# Designing a minibinder against HosA: the strand and helix site around R85 and R93

HosA is a bacterial transcriptional regulator of the MarR family, a group of DNA-binding proteins. The chain modelled here comes from Comamonadaceae and may be one domain of the full protein.

Target sequence: MRKPLKVKLDYVTVTLDVMNERVKSQASSIYERECGVTLREVRLLRFIGSEPGLTLTRLIEQTYLEKTLASKAITALVRRGLVVRSVGTEDARQINLELTDAGVDTVMSAEPIGRFAESTFRSALTAEEQAVFERCLQKLIQSGDEIVARVEEHLLRSRARRAA

The binder is a 64-residue helical minibinder.

Starting binder sequence: MTELEKLFFEYAEEAAQATDGEELRSIYKEFAKGLSEEEKKELYDMYLHFRSTLGFENDEEDEE

In silico complex, binder last:
């Protein structure tokens, strides 16, 4: 057996991932039992319901889901009669999304569950802490893409110095 | 709107409703009947667009 490496485990993204996975698993179990949809599905239905006619392209941009994953998830919702697709009136390649009546019913049945869970989760924080946390989340979302680009540039420069 | 443009919009409307790759391919084949080879190639490009966008790219590679 190897000796433990001396590495640090204090990555904030790991803490966020652990928290998120625990919350997602528990929330999805409740939504599946009470509403017949997963957490991912209810989130997609909410986005579509909030903006009828939302394009599939726009949905992918808003959710940051991988394209194939989003496409397959929407197709599953169409198969279940919760979402309908239509084409753009001036662009036959554009796909617009709208909830069916069953899709609306699903979102509305999920809404009190979702609002209570959200309120309960947030109650661990004071109002001031919530406001700061929301601002920090937005900053970190924006920073994430920038950090990846900076790391790639750093690696490229390191290779160039070694080749010189 | 030309007769061909109307056909392509009708194809798109049915293609957008497809829920699996077999259905999508069947719709393409039905609409391709009677089209010239250039028109079929153009319609096939739309088929590939819907195959990708609707998440059916796991289908076997088409031979066309």
């Amino acid at each position: 057996m190897r000796k433990p490496l001396k590495v640090k485990l204090d990555y904030v993204t790991v803490t966020l991932d652990v928290m998120n996975e625990r919350v997602k698993s528990q929330a999805s179990s409740i939504y599946e039992r009470e509403c017949g949809v997963t957490l991912r599905e209810v989130r997609l239905l909410r986005f579509i319901g909030s903006e009828p006619g939302l394009t599939l392209t726009r949905l992918i941009e808003q959710t940051y889901l991988e394209k194939t994953l989003a496409s397959k998830a929407i197709t599953a919702l169409v198969r279940r009669g919760l979402v309908v697709r239509s084409v753009g009136t001036e662009d036959a390649r554009q796909i617009n999304l709208e909830l069916t009546d069953a899709g609306v019913d699903t979102v509305m049945s999920a809404e009190p569950i979702g609002r209570f869970a959200e309120s309960t989760f947030r109650s661990a924080l004071t109002a001031e802490e919530q406001a700061v946390f929301e601002r920090c989340l937005q900053k970190l979302i924006q920073s994430g893409d920038e950090i990846v680009a900076r790391v790639e540039e750093h690696l490229l420069r390191s290779r160039a110095r070694r080749a010189a | 709107m030309t007769e061909l443009e109307k056909l392509f919009f009708e194809y798109a409307e049915e293609a957008a409703q497809a829920t699996d790759g077999e259905e999508l391919r069947s719709i393409y084949k039905e609409f391709a009947k009677g089209l010239s080879e250039e028109e079929k190639k153009e319609l096939y490009d739309m088929y590939l667009h819907f195959r990708s966008t609707l998440g059916f790219e796991n289908d076997e590679e088409d031979e066309e």

## The site and the starting contacts

The site combines a target helix carrying K67, S71, K72, T75 and R79 with two strands, one holding R85 to G88 and the other I95. The loop between the strands runs from T89 to R93. It is a mixed surface: greasy patches at V87 and I95, surrounded by several positive charges.

The starting binder used helix 1, the loop after it, helix 3 and the tail. In helix 1, F9 lay across the target's T89 to A92, while the backbone of A16 and the side chain of Q17 hydrogen-bonded to R85. In helix 3, D45 formed a salt bridge with R93, F50 and T53 covered I95, and L54 sat against R85. F56, in the tail, rested on T75.

The structures and binding effects described here are all computed estimates, and only experiments could confirm them. Each mutant was compared with the running best and replaced it only if its predicted affinity was higher.

## The loop after helix 1, helix 3 and the tail

The first mutant was T19D/F50A, and its predicted affinity was far lower than that of the starting design, which stayed the running best. T19, in the loop after helix 1, had touched R79 and hydrogen-bonded to it through its backbone. F50, in helix 3, had covered I95. The model of the mutant did not settle into a trustworthy arrangement, so its new contacts can't be read. Replacing phenylalanine with alanine removes a large greasy surface from I95, which may have contributed, but the pair can't be separated.

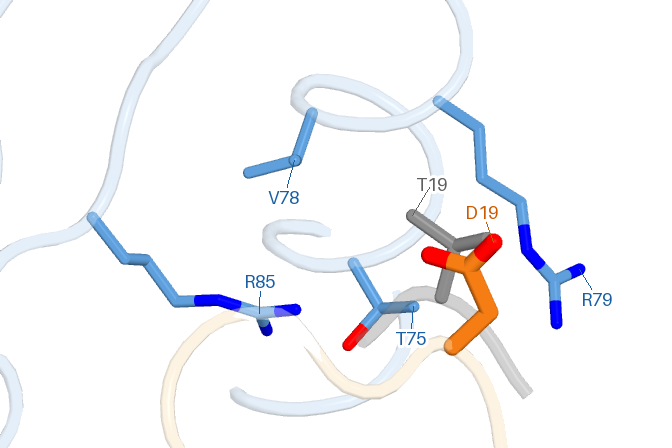
Close-up of T19D, with the old side chain in gray, the new one in orange and target residues T75, V78, R79 and R85 in blue. In every panel, a dashed line is a polar contact in that particular model; some don't hold up in repeat predictions, and the text doesn't count them.

Next came A12I/A16L/F50H/L54I, two substitutions in each of helices 1 and 3. It was predicted to bind much more weakly, and none of the four was kept. In the starting design A12 touched A92, A16 gave a backbone hydrogen bond to R85, F50 covered I95, and L54 contacted R85 while its backbone bonded to T75. Again the modelled complex was too uncertain to show what replaced them. Larger side chains at the two alanines may have crowded a close-fitting helix, though any of the four could be responsible.

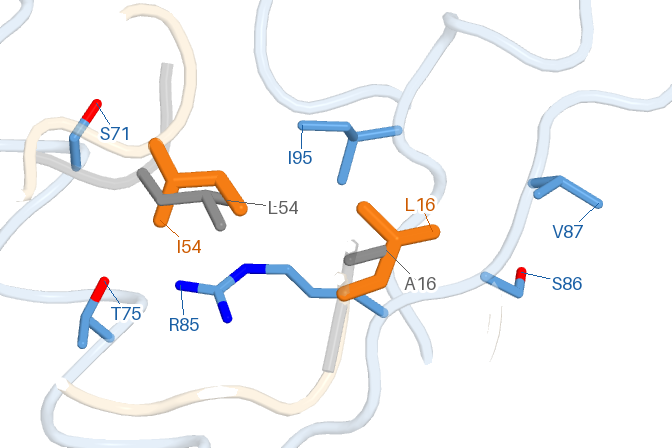
Close-up of A16L and L54I, with target residues S71, T75, R85, S86, V87 and I95.

F56R changed a single tail residue, and predicted affinity decreased sharply. The running best was still the starting design. F56 had rested its ring on T75; the arginine mutant gave no reliable placement. With K72 and R79 on the same target helix, a greasy ring was probably a better neighbor here than another positive charge.

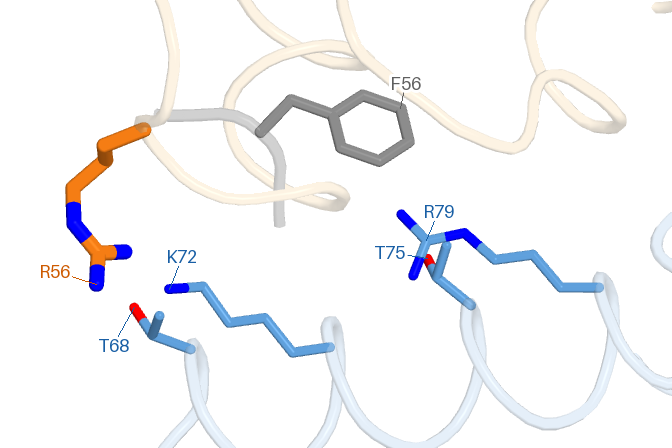
Close-up of F56R, laid onto the earlier design's pose, with target residues T68, K72, T75 and R79.

## Helix 1 and helix 3 around R85

A16Q/L54I paired one substitution in each helix, and its predicted affinity was lower, so it was set aside. This time the model was readable, and it showed more contacts. Q16 kept the backbone hydrogen bond to R85, reached R85, V87 and I95, and its side chain bonded to the backbones of S86 and Q94. I54 kept its bond to T75 and touched both T75 and R85. Contact number clearly didn't decide the result. One possible cost is placing a polar amide against greasy V87 and I95, but L54I changed at the same time.

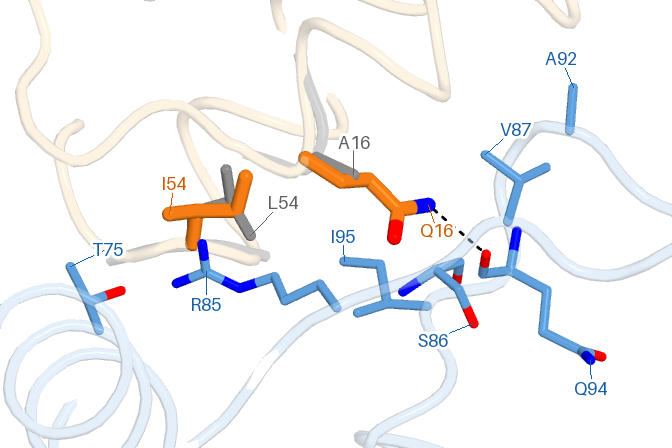
Close-up of A16Q and L54I, with target residues T75, R85, S86, V87, A92, Q94 and I95.

Q17H/L54M was predicted to bind far more weakly than the running best, which did not change. Q17, in helix 1, had used its side chain to hydrogen-bond to the backbone of R85, and L54 had sat against the same residue from helix 3. No dependable pose came back. Histidine has a different shape and may not have preserved the glutamine's bond, but this pair alone can't show which substitution mattered.

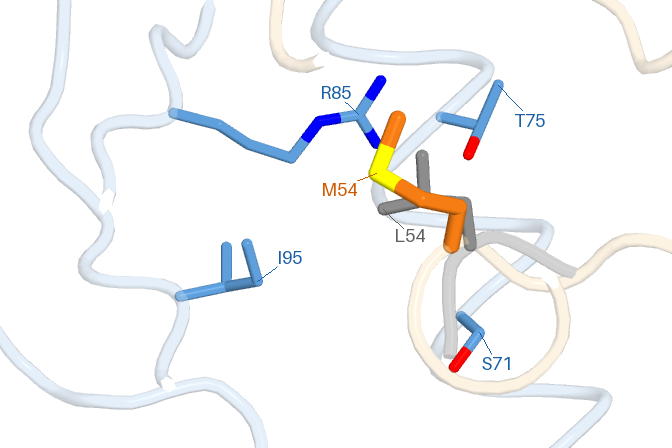
Close-up of L54M, with target residues S71, T75, R85 and I95.

The mutant A18K/D45R/F56Y/E57N spread its substitutions over the loop, helix 3 and the tail. Predicted affinity fell by a large margin, and all four were dropped. K18 kept the backbone hydrogen bond to R85, Y56 still rested on T75, and position 57 had no steady contact before or after. The clear loss was at position 45, where the salt bridge to R93 vanished. Arginine facing arginine should repel, making D45R a reasonable suspect, though not a proven one.

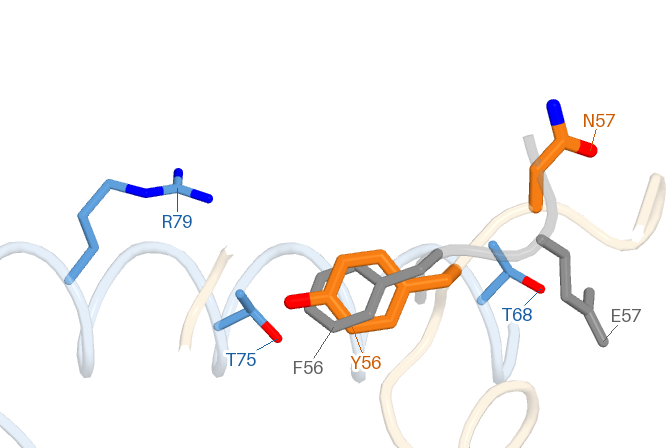
Close-up of F56Y and E57N, with target residues T68, T75 and R79.

L54M was then tried by itself, and predicted affinity was essentially unchanged; the running best kept its leucine. M54 held the same backbone bond to T75 and the same contact with R85, as might be expected from two greasy side chains of similar size. This also sheds light on Q17H/L54M: since methionine was tolerated alone, the large drop in that pair probably came from Q17H, or from the two together.

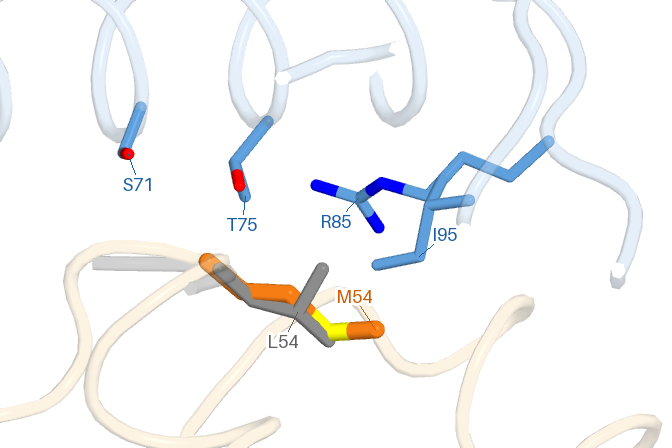
Close-up of L54M on its own, with target residues S71, T75, R85 and I95.

A16I/F56N put a branched, greasy residue in helix 1 and a polar one in the tail. It was predicted to bind much more weakly and was not carried forward. The running best had A16 close to R85 and F56 against T75, while the mutant's placement was too doubtful to interpret. Asparagine lacks the greasy ring that covered T75, which may be part of the cause, but the effect of I16 can't be judged from this pair.

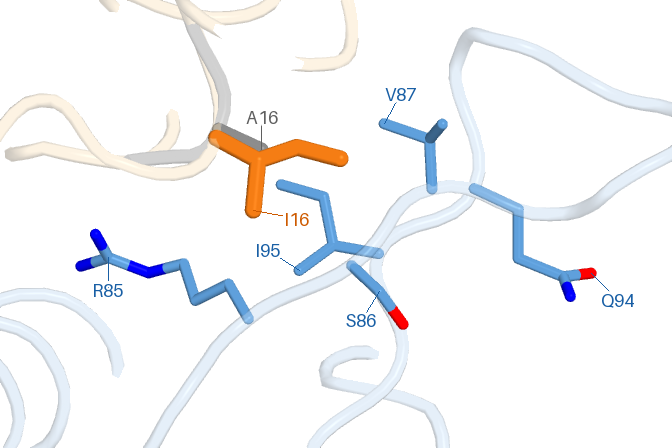
Close-up of A16I, laid onto the earlier design's pose, with target residues R85, S86, V87, Q94 and I95.

## Helix 3 at R93, and the tail near K72

H49F/N58D changed a helix 3 residue facing R93 and a tail residue with no steady contact. Predicted affinity increased, and both substitutions entered the running best. H49 had touched R93 and hydrogen-bonded to its backbone through the side chain; F49 gave up that bond but stayed against R93. D58 gained a salt bridge with K72. Opposite charges make that gain easy to understand, although the improvement can't be divided between the two.

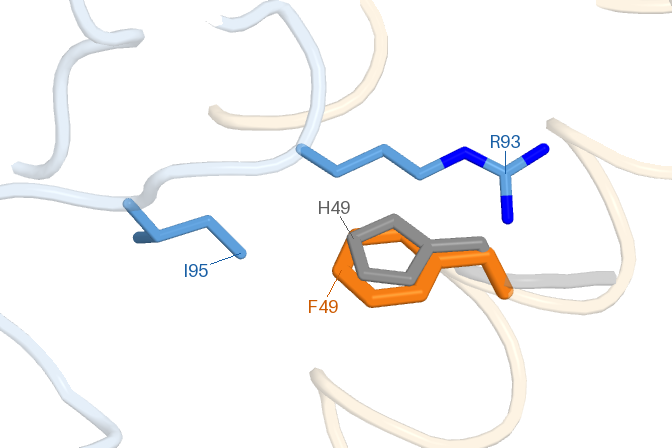
Close-up of H49F, with target residues R93 and I95.

G55E, tested on this new background, replaced the glycine between helix 3 and the tail. Predicted affinity was much lower, so G55 stayed. The glycine had made only slight contact with S71 and K72. E55 touched T68 and S71 and hydrogen-bonded to T68, yet the salt bridge between D58 and K72 disappeared. Losing that charge pair may explain part of the drop; the new contacts evidently didn't compensate.

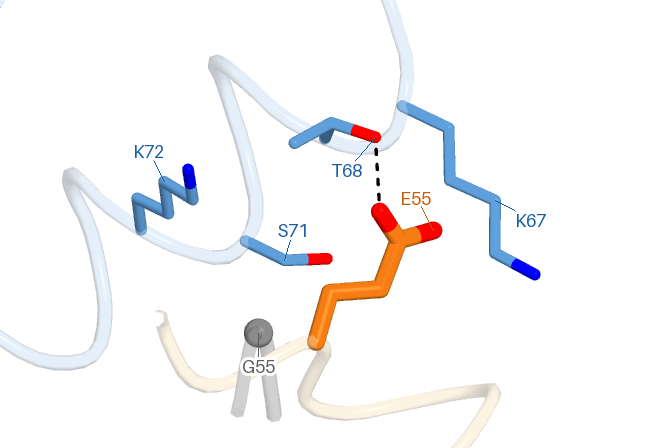
Close-up of G55E, with target residues K67, T68, S71 and K72.

D45A removed the acid in helix 3 that faces R93, and the mutant was predicted to bind more weakly. D45 was retained. In the running best the aspartate was only lightly touching R93, and A45 did the same, so the contacts barely differ. The likelier reason is charge: a negative group near an arginine can help even without a close salt bridge.

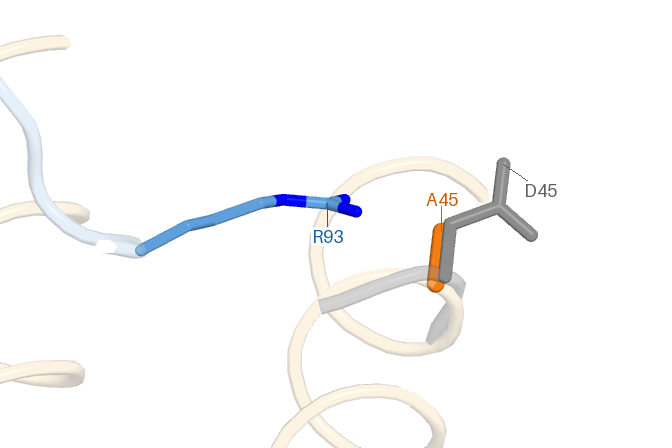
Close-up of D45A, with target residue R93.

T53F/L54R altered two neighbors near the end of helix 3. Its predicted affinity was far lower, and the running best was left as it was. T53 had covered I95 and bonded to S71 through its backbone; L54 had done the same with T75 while contacting R85. The mutant had no interpretable pose. Arginine at position 54 would bring positive charge towards R85, a plausible problem, but the bulky F53 may be equally to blame.

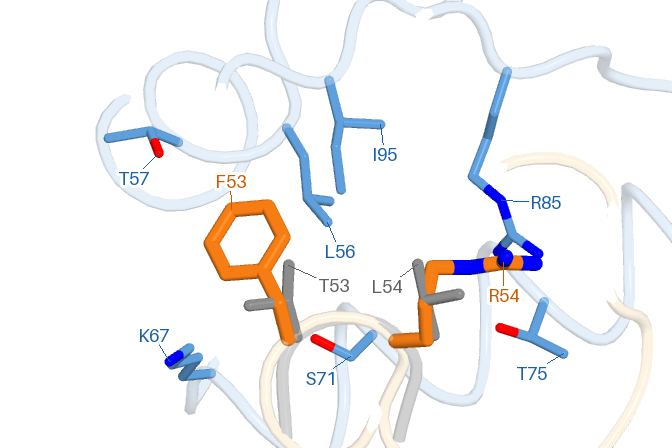
Close-up of T53F and L54R, laid onto the earlier design's pose, with target residues L56, T57, K67, S71, T75, R85 and I95.

## Both helices against the strands

A16V was a single substitution in helix 1, and predicted affinity increased. It joined H49F/N58D in the running best. V16 kept the backbone hydrogen bond to R85 and added side-chain contact with R85, S86, V87 and I95, where alanine had offered very little. A modest greasy side chain suits V87 and I95, and it avoids bringing the polar amide that glutamine did.

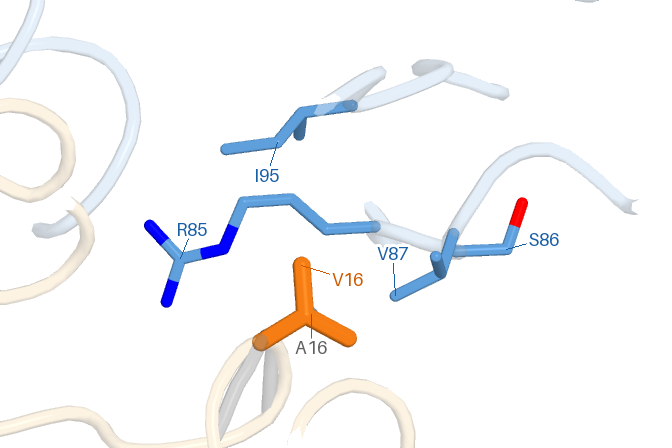
Close-up of A16V, with target residues R85, S86, V87 and I95.

E13K/M46L/T53N/E61S made four substitutions across helix 1, helix 3 and the tail. It was predicted to bind more tightly than the running best and replaced it. K13 touched V87 as lightly as E13 had, and position 61 had no steady contact either way. L46 now sat firmly against R93, where M46 had only grazed A92 and R93. N53 lost the contact with I95 but kept its backbone bond to S71, while the unchanged F50 gained contact with V87. Better greasy coverage by L46 and F50 may explain the gain, but the four can't be ranked from this result.

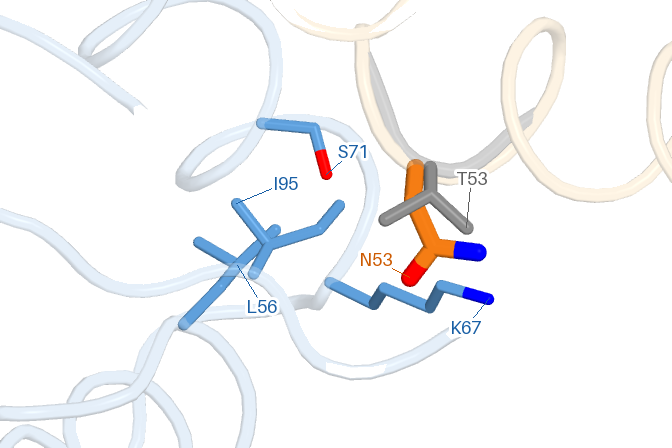
Close-up of T53N, with target residues L56, K67, S71 and I95.

A18G/L46I followed, with one substitution in the loop after helix 1 and one in helix 3. Predicted affinity dropped steeply, and neither was adopted. A18 had supplied a backbone hydrogen bond to R85, and L46 had covered R93; the mutant's model was too unsure to show either. Glycine makes a chain more flexible, which might have loosened the loop, but L46I is just as open to suspicion.

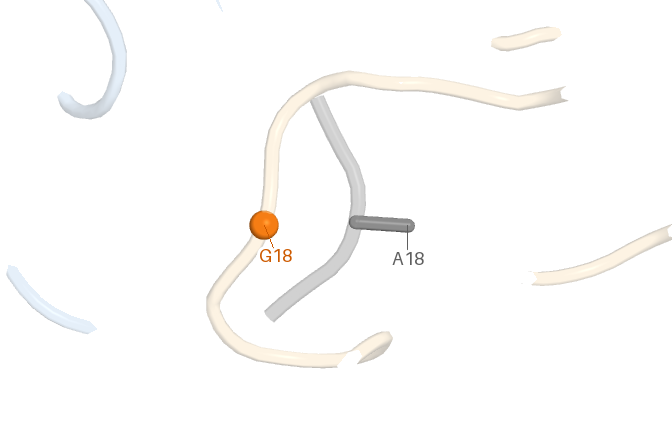
Close-up of A18G, where no target residue is close enough to be drawn.

## The start of helix 1, and R93 again

F9M substituted the phenylalanine that lies over the target loop, with no real change in predicted affinity. The running best kept F9. M9 still covered E90, D91 and A92 but lost T89, while L46 picked up contact with A92. Methionine is also large and greasy, so it could plausibly do much the same job.

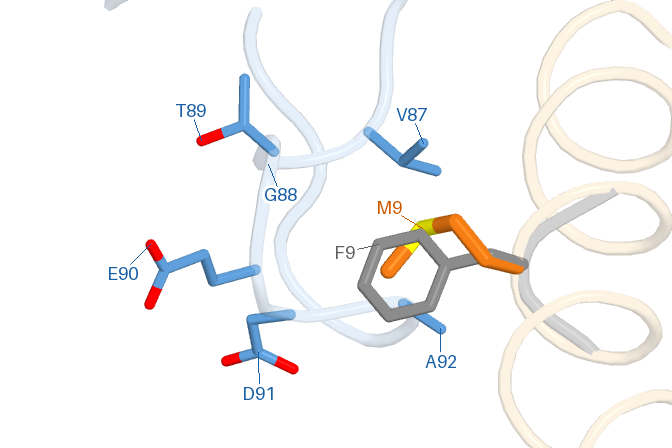
Close-up of F9M, with target residues V87, G88, T89, E90, D91 and A92.

T19D/N53Y returned to the loop and to helix 3. It was predicted to bind far more weakly, and the running best stood. T19 had contacted R79, and N53 had bonded to S71 through its backbone, but the mutant yielded no convincing pose. On charge alone, an aspartate near R79 ought to be acceptable, so the known contacts don't explain the result.

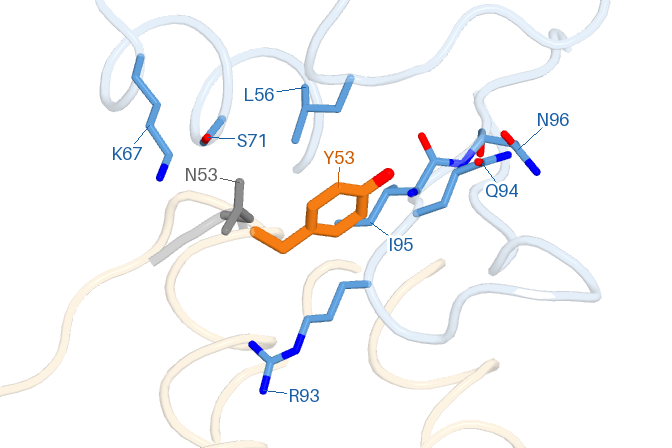
Close-up of N53Y, laid onto the earlier design's pose, with target residues L56, K67, S71, R93, Q94, I95 and N96.

F9Q/K13I changed two helix 1 residues, and predicted affinity was about level with the running best, which was retained. Q9 gave up the whole greasy contact with T89 to A92 but formed a side-chain hydrogen bond to the backbone of G88. I13 touched V87 as slightly as K13 had, and A12 gained contact with V87. The losses and gains may have roughly cancelled.

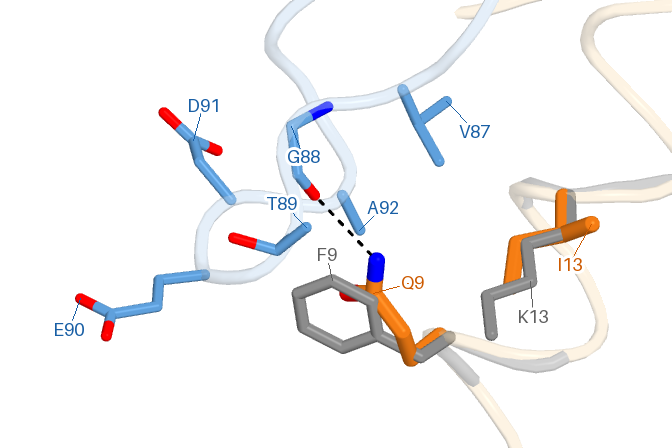
Close-up of F9Q and K13I, with target residues V87, G88, T89, E90, D91 and A92.

The last mutant, L46M, restored the original helix 3 residue on the newer background. Predicted affinity was much lower, and L46 was kept. M46 only grazed R93, and F50 lost its contact with V87, while N53 gained one with L56. Leucine's more compact side chain may hold this spot better, although the contact changes look small for so large an effect.

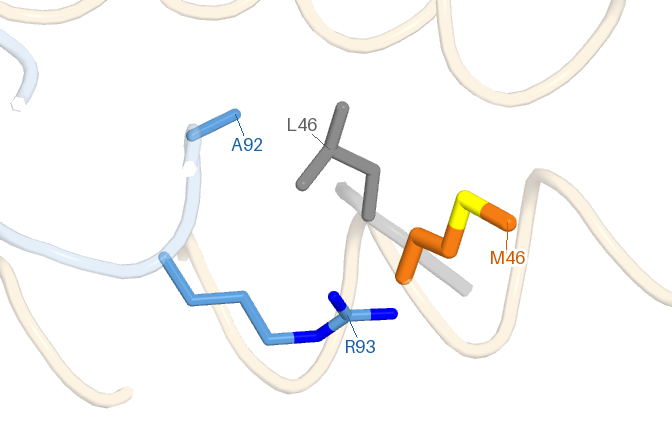
Close-up of L46M, with target residues A92 and R93.

The overall best is therefore the running best that emerged from E13K/M46L/T53N/E61S, which also carries H49F, N58D and A16V. It is predicted to bind much more tightly than the starting design.

Final binder sequence: MTELEKLFFEYAKEAVQATDGEELRSIYKEFAKGLSEEEKKELYDLYLFFRSNLGFEDDESDEE

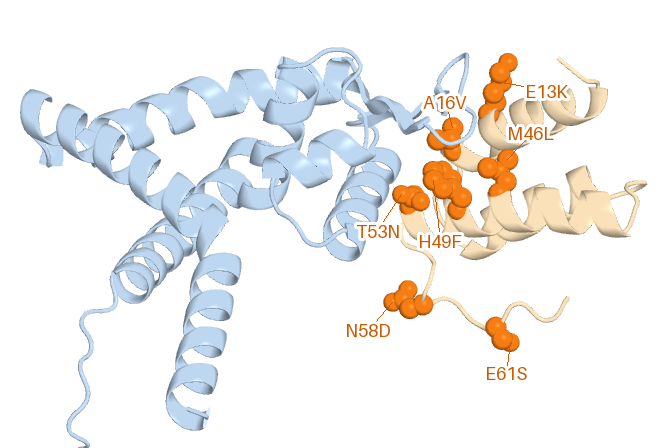
The whole final complex, with the target in pale blue, the binder in pale orange and the side chains that differ from the start shown as orange spheres.

## What this target wants from a binder

The predictions favor a greasy core over V87, I95 and the flank of R93, with charges at its edge chosen to oppose the target's. In the final model, V16, F49, F50 and L46 form that core.

At position 16, they favor valine. It improved the prediction alone, whereas glutamine, leucine and isoleucine appeared only in weaker combinations, so their own effects remain uncertain. At 46, leucine is strongly favored over methionine; isoleucine failed to help, but only alongside A18G. F50 looks worth keeping, since both mutants that replaced it fell far behind, though each carried other changes.

Around the rim, the predictions favor an acid at 45 facing R93, and D58 near K72 looks useful, although it arrived together with H49F. An aromatic ring at 56 suits T75, and arginine there was costly by itself. G55 is best left alone: glutamate lowered the prediction sharply despite making new contacts.

Some positions are more forgiving. Position 54 accepted methionine in place of leucine, and position 9 accepted methionine, or glutamine when paired with K13I. Q17 seems more demanding, because its side chain bonds to the backbone of R85 and Q17H is the likelier culprit in its pair. The loop at A18 and T19 also calls for caution: every mutant that altered it was predicted to bind far more weakly, but never through a loop change alone.

What to avoid, then, is added positive charge facing R93 or the K72 to R79 helix, bulky residues at position 53, and judging a substitution by how many contacts it gains. A16Q/L54I and G55E both gained contacts and still had lower predicted affinity.